# A nanobody against a putative transcriptional regulator from Owenweeksia hongkongensis

An isoleucine, set between a proline and a glutamate in a short helix, marks the site this nanobody faces on its target, a putative transcriptional regulator from Owenweeksia hongkongensis. Around it lie a hydrophobic C-terminal tail and a basic loop. Every structure here is computed, and every statement about binding is inferred from those structures without measurement.

Target sequence, possibly one domain of the protein: MVRTGKIKALREQNEMTQEVLADFLNVSQPTYARMESGRQKLRVEQLFLLAHVFRVKPIELIDLSNVL

Starting nanobody: EVQLQASGGGLVQAGGSLRLSCAASGRTDSTYDMAWFRQAPGKEREFVTAILKRDNGPSYTDSVKGRFTISRDNAKNTVYLEMNSLKPEDTAVYYCATLRFEVDDEGYLEVGVRYWGQGTQVTVSS

This is the structural model for those sequences.
């Protein structure tokens, strides 16, 4: 449901660490690492916060390929 | 129930342009979250672009940014996809769809297609 590869690419393009984003989302860095690798889901509010941080529209972080 | 009719496909040479249309009928409320998908031969169907009813602007997959433009005419219940600078890799069946967004009891987003349109073939020759 979430484009975790896009999230990783956006983090790297913005030269941010996983620790910085974990702090922004108020989660541990290992929890963020699981989210970014797709091993843990993101809540809608976390998705919107990431969209805000990366200055993209939330729809760009949603994986629409699975709706097929 | 909403029915979606996609049209405007065809054969065009590389560098050319096409305009696809997706007309919605069946319900009188005309505001939907609309998307275009495409499926190239031998590949999975992929997202191309969307225009949301509560969004200030459309979103596009990276491979079409700057070349494709989605727009909406609410008076006609129609969404358009203007495709410019077409490339052979744009060859696909293009589908329009309405989207459904829901949040489950645990706060996770669930996204689906509510209604699919019939596909329209776009073929770009080199």
């Amino acid at each position: 449901m979430v484009r975790t590869g896009k999230i990783k690419a956006l983090r790297e393009q913005n030269e941010m660490t996983q620790e910085v984003l974990a702090d922004f989302l108020n989660v541990s860095q290992p929890t963020y690492a699981r989210m970014e690798s797709g091993r843990q889901k993101l809540r809608v509010e976390q998705l919107f916060l990431l969209a805000h941080v990366f200055r993209v529209k939330p729809i760009e972080l949603i994986d629409l390929s699975n709706v097929l | 129930e909403v029915q979606l009719q996609a049209s405007g496909g065809g054969l065009v040479q590389a560098g050319g342009s096409l305009r696809l249309s997706c007309a919605a009928s069946g319900r009188t409320d005309s505001t939907y979250d609309m998307a275009w998908f495409r499926q190239a031969p031998g590949k999975e169907r992929e997202f191309v672009t969307a225009i949301l009813k509560r969004d200030n602007g459309p979103s596009y997959t990276d491979s079409v940014k700057g070349r494709f433009t989605i727009s909406r005419d609410n008076a006609k219940n129609t969404v358009y996809l203007e495709m410019n600078s077409l490339k052979p890799e744009d060859t696909a069946v293009y589908y329009c769809a309405t989207l459904r967004f829901e949040v489950d009891d645990e706060g996770y987003l669930e996204v689906g297609v509510r209604y699919w349109g019939q596909g329209t073939q776009v073929t770009v020759s080199s």

Numbering is sequential along each chain, not by an antibody scheme. In the starting model, the nanobody's CDR3 runs from the target's K41–V44 stretch to its tail, CDR2 sits by target K57 and I59, and framework F37 and F47 cover target L64. All mutations are in the nanobody, and each trial is compared with the parent, the best design up to that point.

## Trial 1: G57Y and Y108W

G57Y with Y108W is predicted to diminish binding sharply. In the parent, CDR2's G57 grazes target K57, while CDR3's Y108 lies against target K41, L42 and R43. The variant has no reliable pose, and either larger side chain could be responsible.

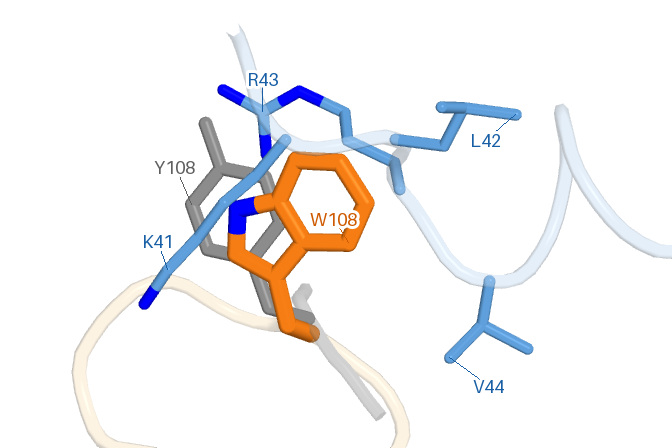
Y108W by target K41–V44, with the variant laid onto the parent's pose; the old side chain is gray, the new one orange and the target blue. Here and below, any dashes link polar atoms that lie close in one sampled model; a bond that most other predictions lack is treated as absent in the text.

## Trial 2: Y108G

With Y108G alone, predicted binding is reduced. Glycine removes the ring that rests on target K41, L42 and R43, and the complex can no longer be modelled with confidence. Aromatic rings pack well along lysine and arginine side chains, so this one probably helps anchor CDR3.

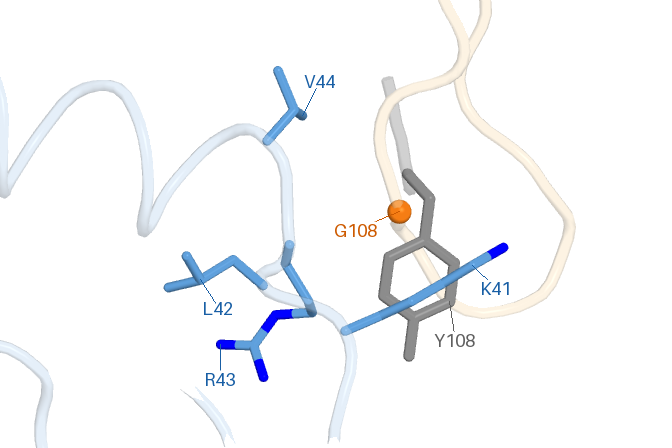
Y108G beside target K41, L42, R43 and V44.

## Trial 3: Y108N

Y108N is predicted to bind much worse, again without a dependable pose. Asparagine can form hydrogen bonds but lacks tyrosine's broad face, which suggests that target K41–R43 needs more than a polar partner.

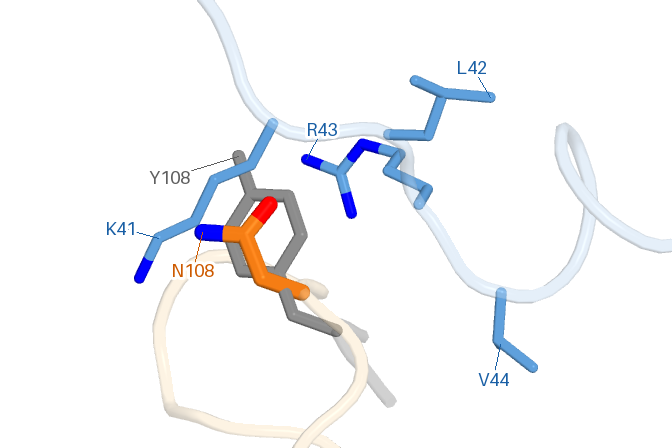
Y108N with target K41, L42, R43 and V44.

## Trial 4: D55G

D55G leaves predicted binding essentially unchanged. Neither the aspartate nor the glycine at this CDR2 position holds a lasting contact with the target, so there seems little to lose. The parent stays.

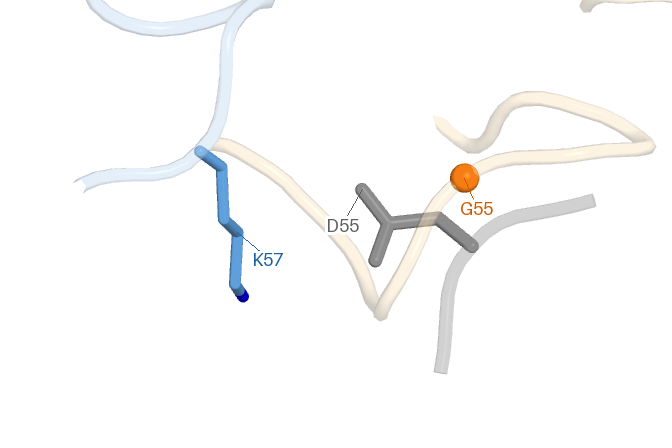
D55G and target K57.

## Trial 5: G57R, Y108E and V111F

Together, G57R, Y108E and V111F greatly reduce predicted binding. They put a positive charge near target K57, remove the ring from target K41–R43, and enlarge a CDR3 valine that nestles among target M1, I62, L64 and V67. No trustworthy pose emerges to separate these effects.

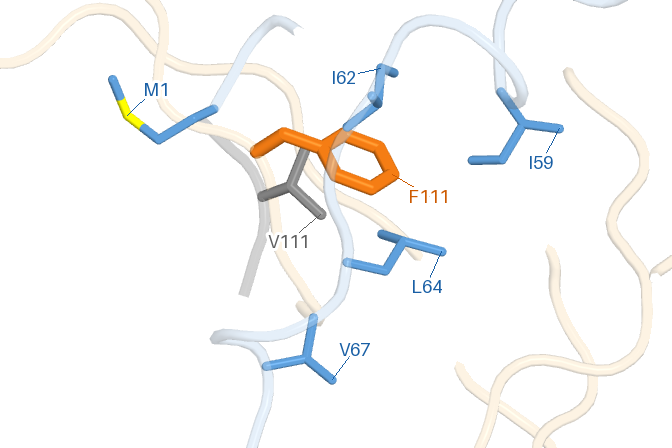
V111F among target M1, I59, I62, L64 and V67.

## Trial 6: S59F, E110M and V111Y

The combination of S59F, E110M and V111Y is predicted to bind far worse. In the parent, CDR2's S59 brushes target K57, I59 and E60, E110 brushes target M1, and V111 packs against the tail. Crowding by the two new rings is plausible, but the variant's placement is too uncertain to show it.

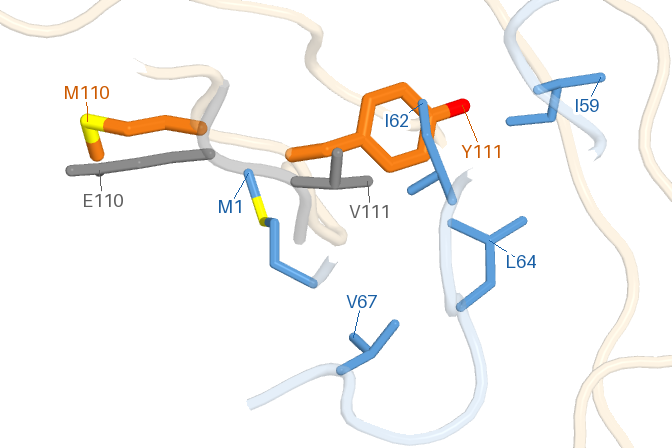
V111Y and E110M with target M1, I59, I62, L64 and V67.

## Trial 7: G107T and L109M

Predicted binding falls steeply with G107T and L109M. The parent's G107 makes a main-chain hydrogen bond to the backbone of target V44, and L109 rests on target V44 and I62. Threonine may restrict the CDR3 backbone, or methionine may fit less well than leucine; the uncertain pose leaves both possibilities open.

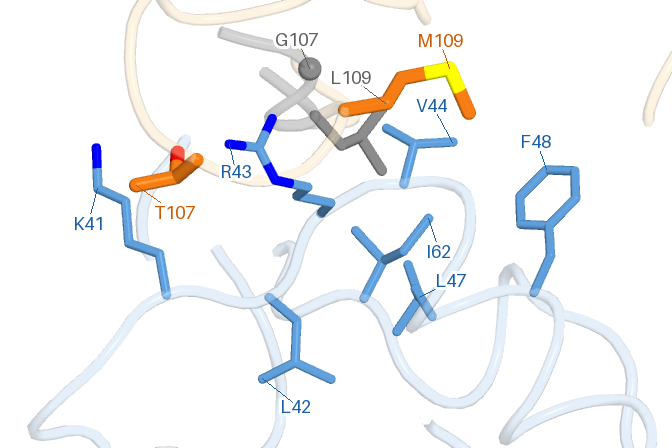
L109M and G107T near target K41–V44, L47, F48 and I62, with the variant laid onto the parent's pose.

## Trial 8: V111R

V111R is predicted to diminish binding severely, and the model finds no convincing arrangement. A long, charged side chain replaces the compact valine among target M1, I62, L64 and V67. This hydrophobic cluster probably accommodates neither the size nor the charge.

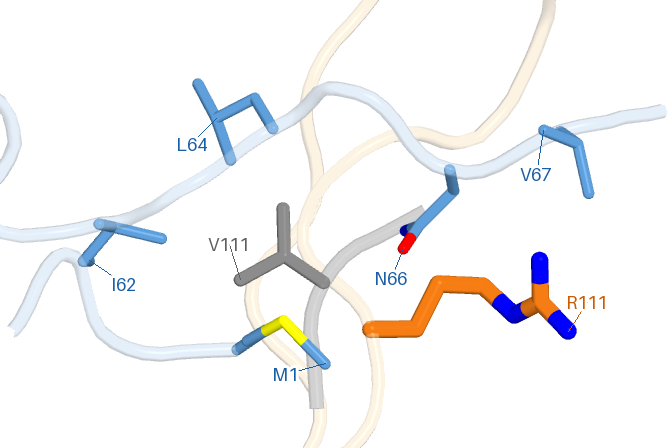
V111R beside target M1, I62, L64, N66 and V67.

## Trial 9: D55E

For D55E, predicted binding is about the same. The longer acid just reaches target K57 and P58, where aspartate had no stable contact, while the nanobody's own P58 loses its backbone hydrogen bond to target K57. These changes may offset each other, and the mutation is not kept.

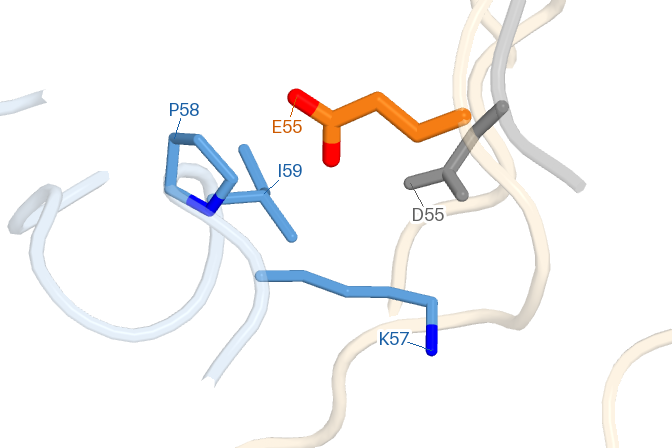
D55E near target K57, P58 and I59.

## Trial 10: G112T

G112T is predicted to boost binding, and the variant becomes the parent. The contacts do not explain why. Both residues only skim target V67, and the variant loses the hydrogen bond from nanobody P58 to target K57 and the packing of F101 on target I59. Threonine might stiffen CDR3 in a useful shape.

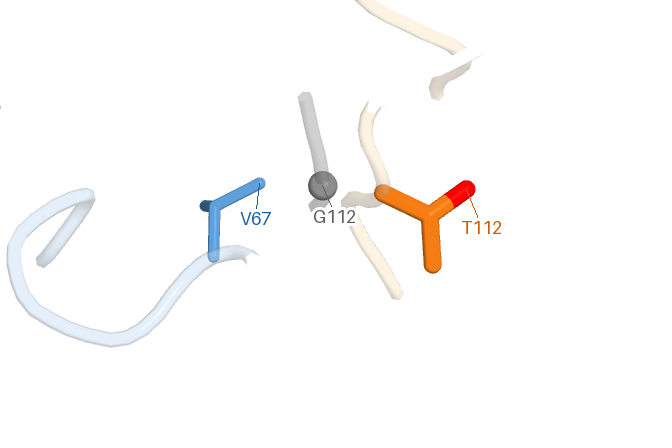
G112T next to target V67.

## Trial 11: L109K

With L109K, predicted binding is greatly reduced and the pose becomes unreliable. Leucine covers target V44 and I62, two nonpolar side chains with nothing to offer a charged amine. The cost of burying lysine there is a likely cause.

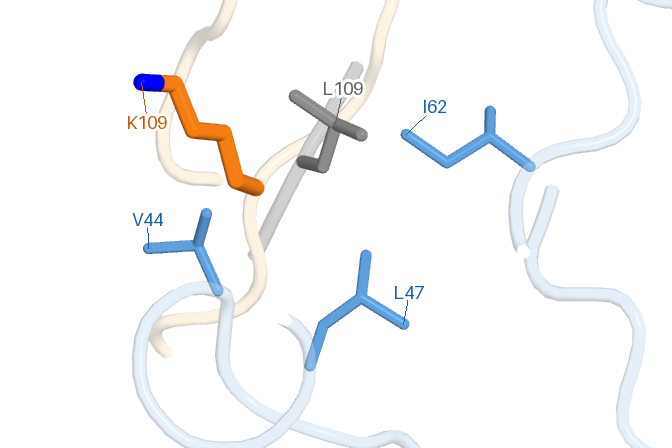
L109K with target V44, L47 and I62.

## Trial 12: L52D, E106G and T112S

The variant carrying L52D, E106G and T112S is predicted to bind worse. In CDR2, leucine's packing on target I59 dwindles to a light touch from aspartate. G106 retains the backbone hydrogen bond to target R43 but gives up a negative charge near that arginine. S112 still skims target V67, and L99 gains contact with target L64. No single mutation can be blamed.

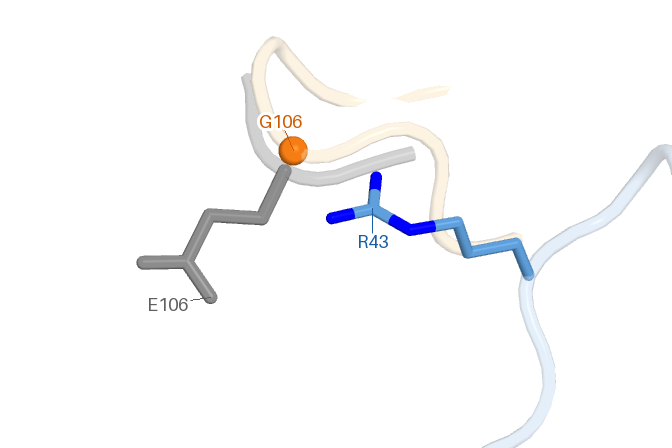
E106G beside target R43.

## Trial 13: L52S and R54S

L52S with R54S is predicted to boost binding strongly, and both are carried forward. S52 makes less contact with target I59 than leucine did, and position 54 has no persistent contact before or after. The gains lie elsewhere: framework D62 forms a salt bridge with target R3, while in CDR3, L99 packs against target L64 and F101 against target I62. A trimmer, less positive CDR2 may let the nanobody settle better, though the two mutations are not separated.

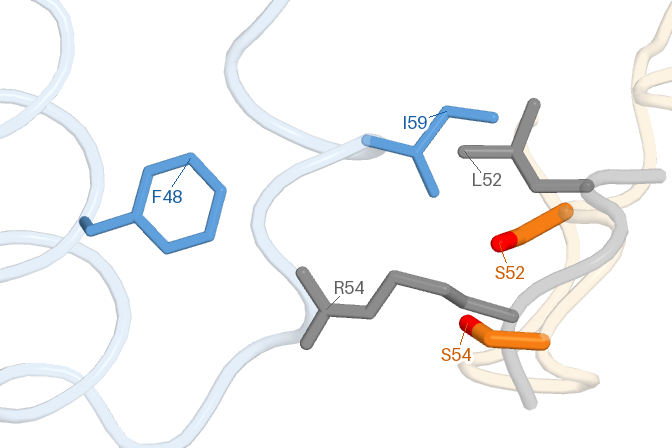
L52S and R54S with target F48 and I59.

## Trial 14: I51Q and L99F

I51Q with L99F is predicted to bind much worse, leaving no credible pose. The parent's I51, in CDR2, grazes target I59, and L99 sits on target L64. Glutamine could disturb the nanobody's own packing, or phenylalanine could overfill the space by L64.

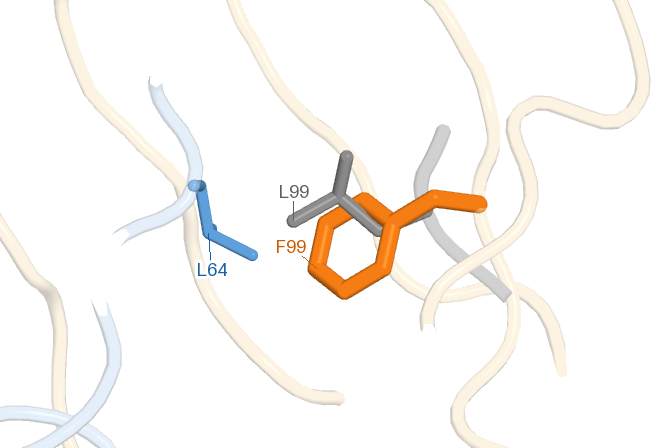
L99F and target L64.

## Trial 15: Y32S, D33A and P58T

Predicted binding is improved by Y32S, D33A and P58T, which together give a new parent. In CDR1, position 32 remains out of steady contact, while A33 now lightly touches target I59. T58, like the proline, brushes target I59 and E60, and F101 regains its packing on I59. Removing an acid near that isoleucine may help, but the credit belongs to the set.

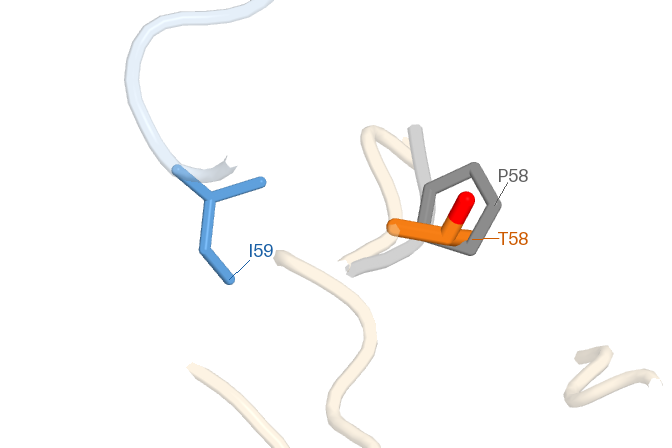
P58T beside target I59.

## Trial 16: D55G

In this parent, D55G is predicted to diminish binding sharply. D55 now packs against target K57 and shares a backbone hydrogen bond with it, and glycine keeps neither contact. F101 also leaves target I59, and nanobody K65 approaches the similarly charged target R3. The same mutation was neutral in trial 4, presumably because D55 was not then engaged.

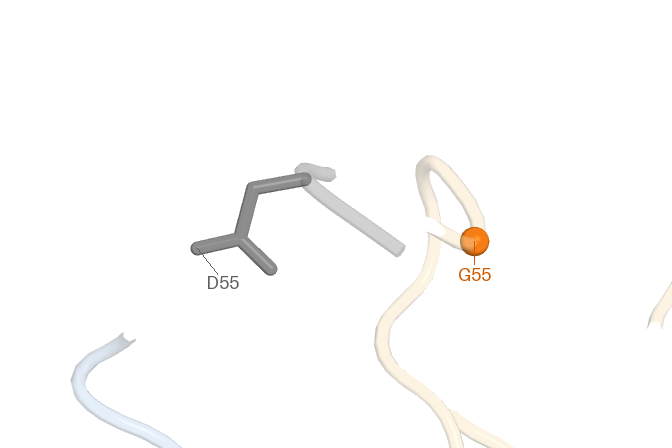
D55G, with the parent laid onto the variant's pose and no target residue close enough to draw.

## Trial 17: A50L

A50L is predicted to bind worse. The CDR2 leucine packs against target I59 and L64, which alanine only grazed, and nanobody S59 gains a hydrogen bond to target R3. However, L99 loses its hold on target L64, so the added bulk may displace a better contact.

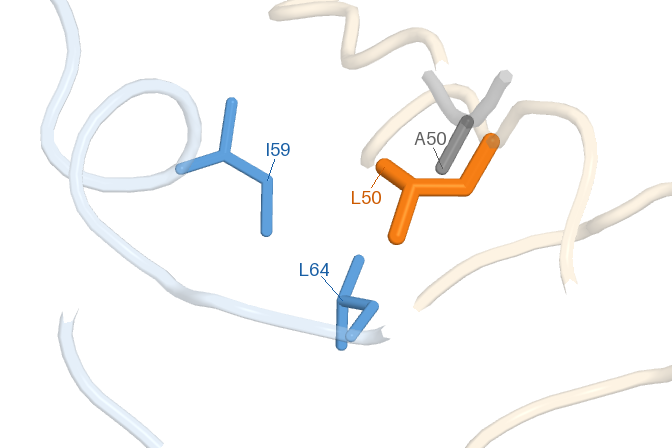
A50L with target I59 and L64.

## Trial 18: T58H and V103Y

T58H and V103Y together reduce predicted binding by a wide margin. H58 brushes target I59 and E60 as threonine did, and CDR3's Y103 lies on target V44 as valine did. Framework F37 loses target V67, hinting at a shifted pose, but the contacts hardly account for so large a drop.

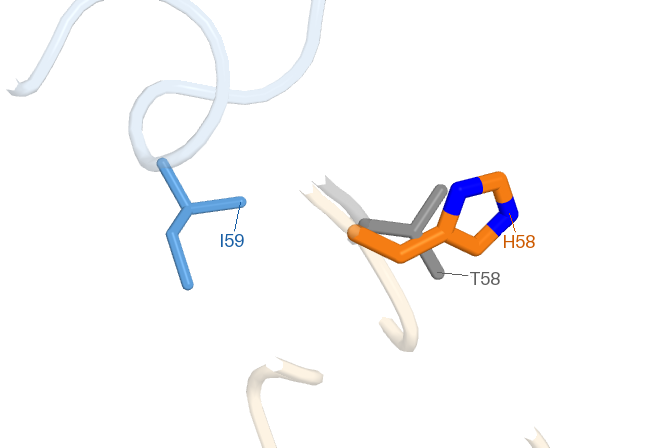
T58H near target I59.

## Trial 19: S52N

With S52N, predicted binding is effectively unchanged. Asparagine packs more fully against target I59 than serine does, but F101 loses contact with target I62. The exchange appears even, and serine is retained.

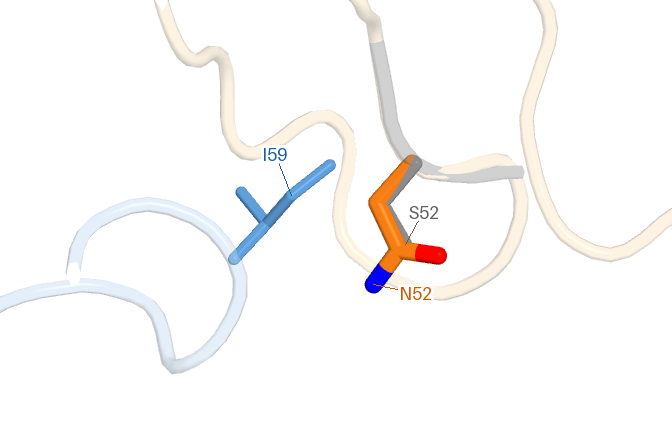
S52N beside target I59.

## The resulting design

The best design is the parent from trial 15, carrying Y32S, D33A, L52S, R54S, P58T and G112T. It has a confidently modelled interface and is predicted to bind far better than the starting nanobody.

Final sequence: EVQLQASGGGLVQAGGSLRLSCAASGRTDSTSAMAWFRQAPGKEREFVTAISKSDNGTSYTDSVKGRFTISRDNAKNTVYLEMNSLKPEDTAVYYCATLRFEVDDEGYLEVTVRYWGQGTQVTVSS

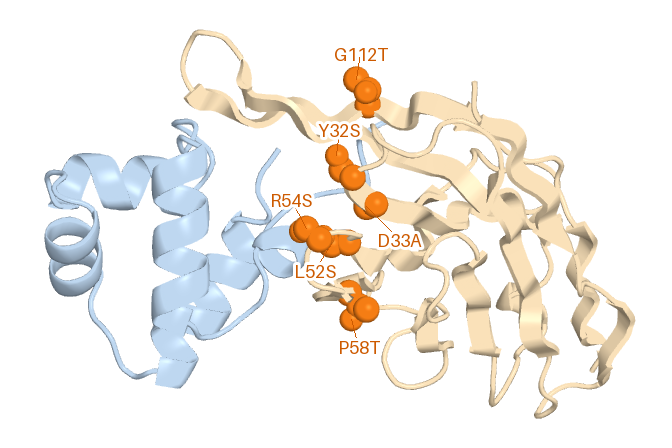
The final complex, with the target in pale blue, the nanobody in pale orange and the side chains that differ from the start as orange spheres.

## What this target wants from a binder

The predictions favor a CDR3 that pairs precise backbone contacts with well-sized side chains. E106 and G107 hydrogen-bond through the main chain to target R43 and V44, and Y108 lays its ring along target K41–R43. L109 and V111 supply aliphatic side chains for target V44, I62, L64 and V67, supported by L99, F101, V103 and V113. Threonine is preferred to glycine at 112. Framework F37, R45, F47 and W116 complete the cover over the target's tail.

Around target I59, the favored designs keep alanine at 50 and have a small, neutral polar residue at 52, with the serines at 32 and 54, alanine at 33 and threonine at 58 supported only in combination. Acidic residues serve the basic edges: D55 meets target K57, and D62 pairs with target R3.

The predictions argue against a positive charge at 109 or 111, replacing the ring at 108 with a small residue, and removing D55 once it is engaged. Extra bulk also warrants caution, since leucine at 50 and every combination introducing a larger aromatic side chain are predicted to bind worse.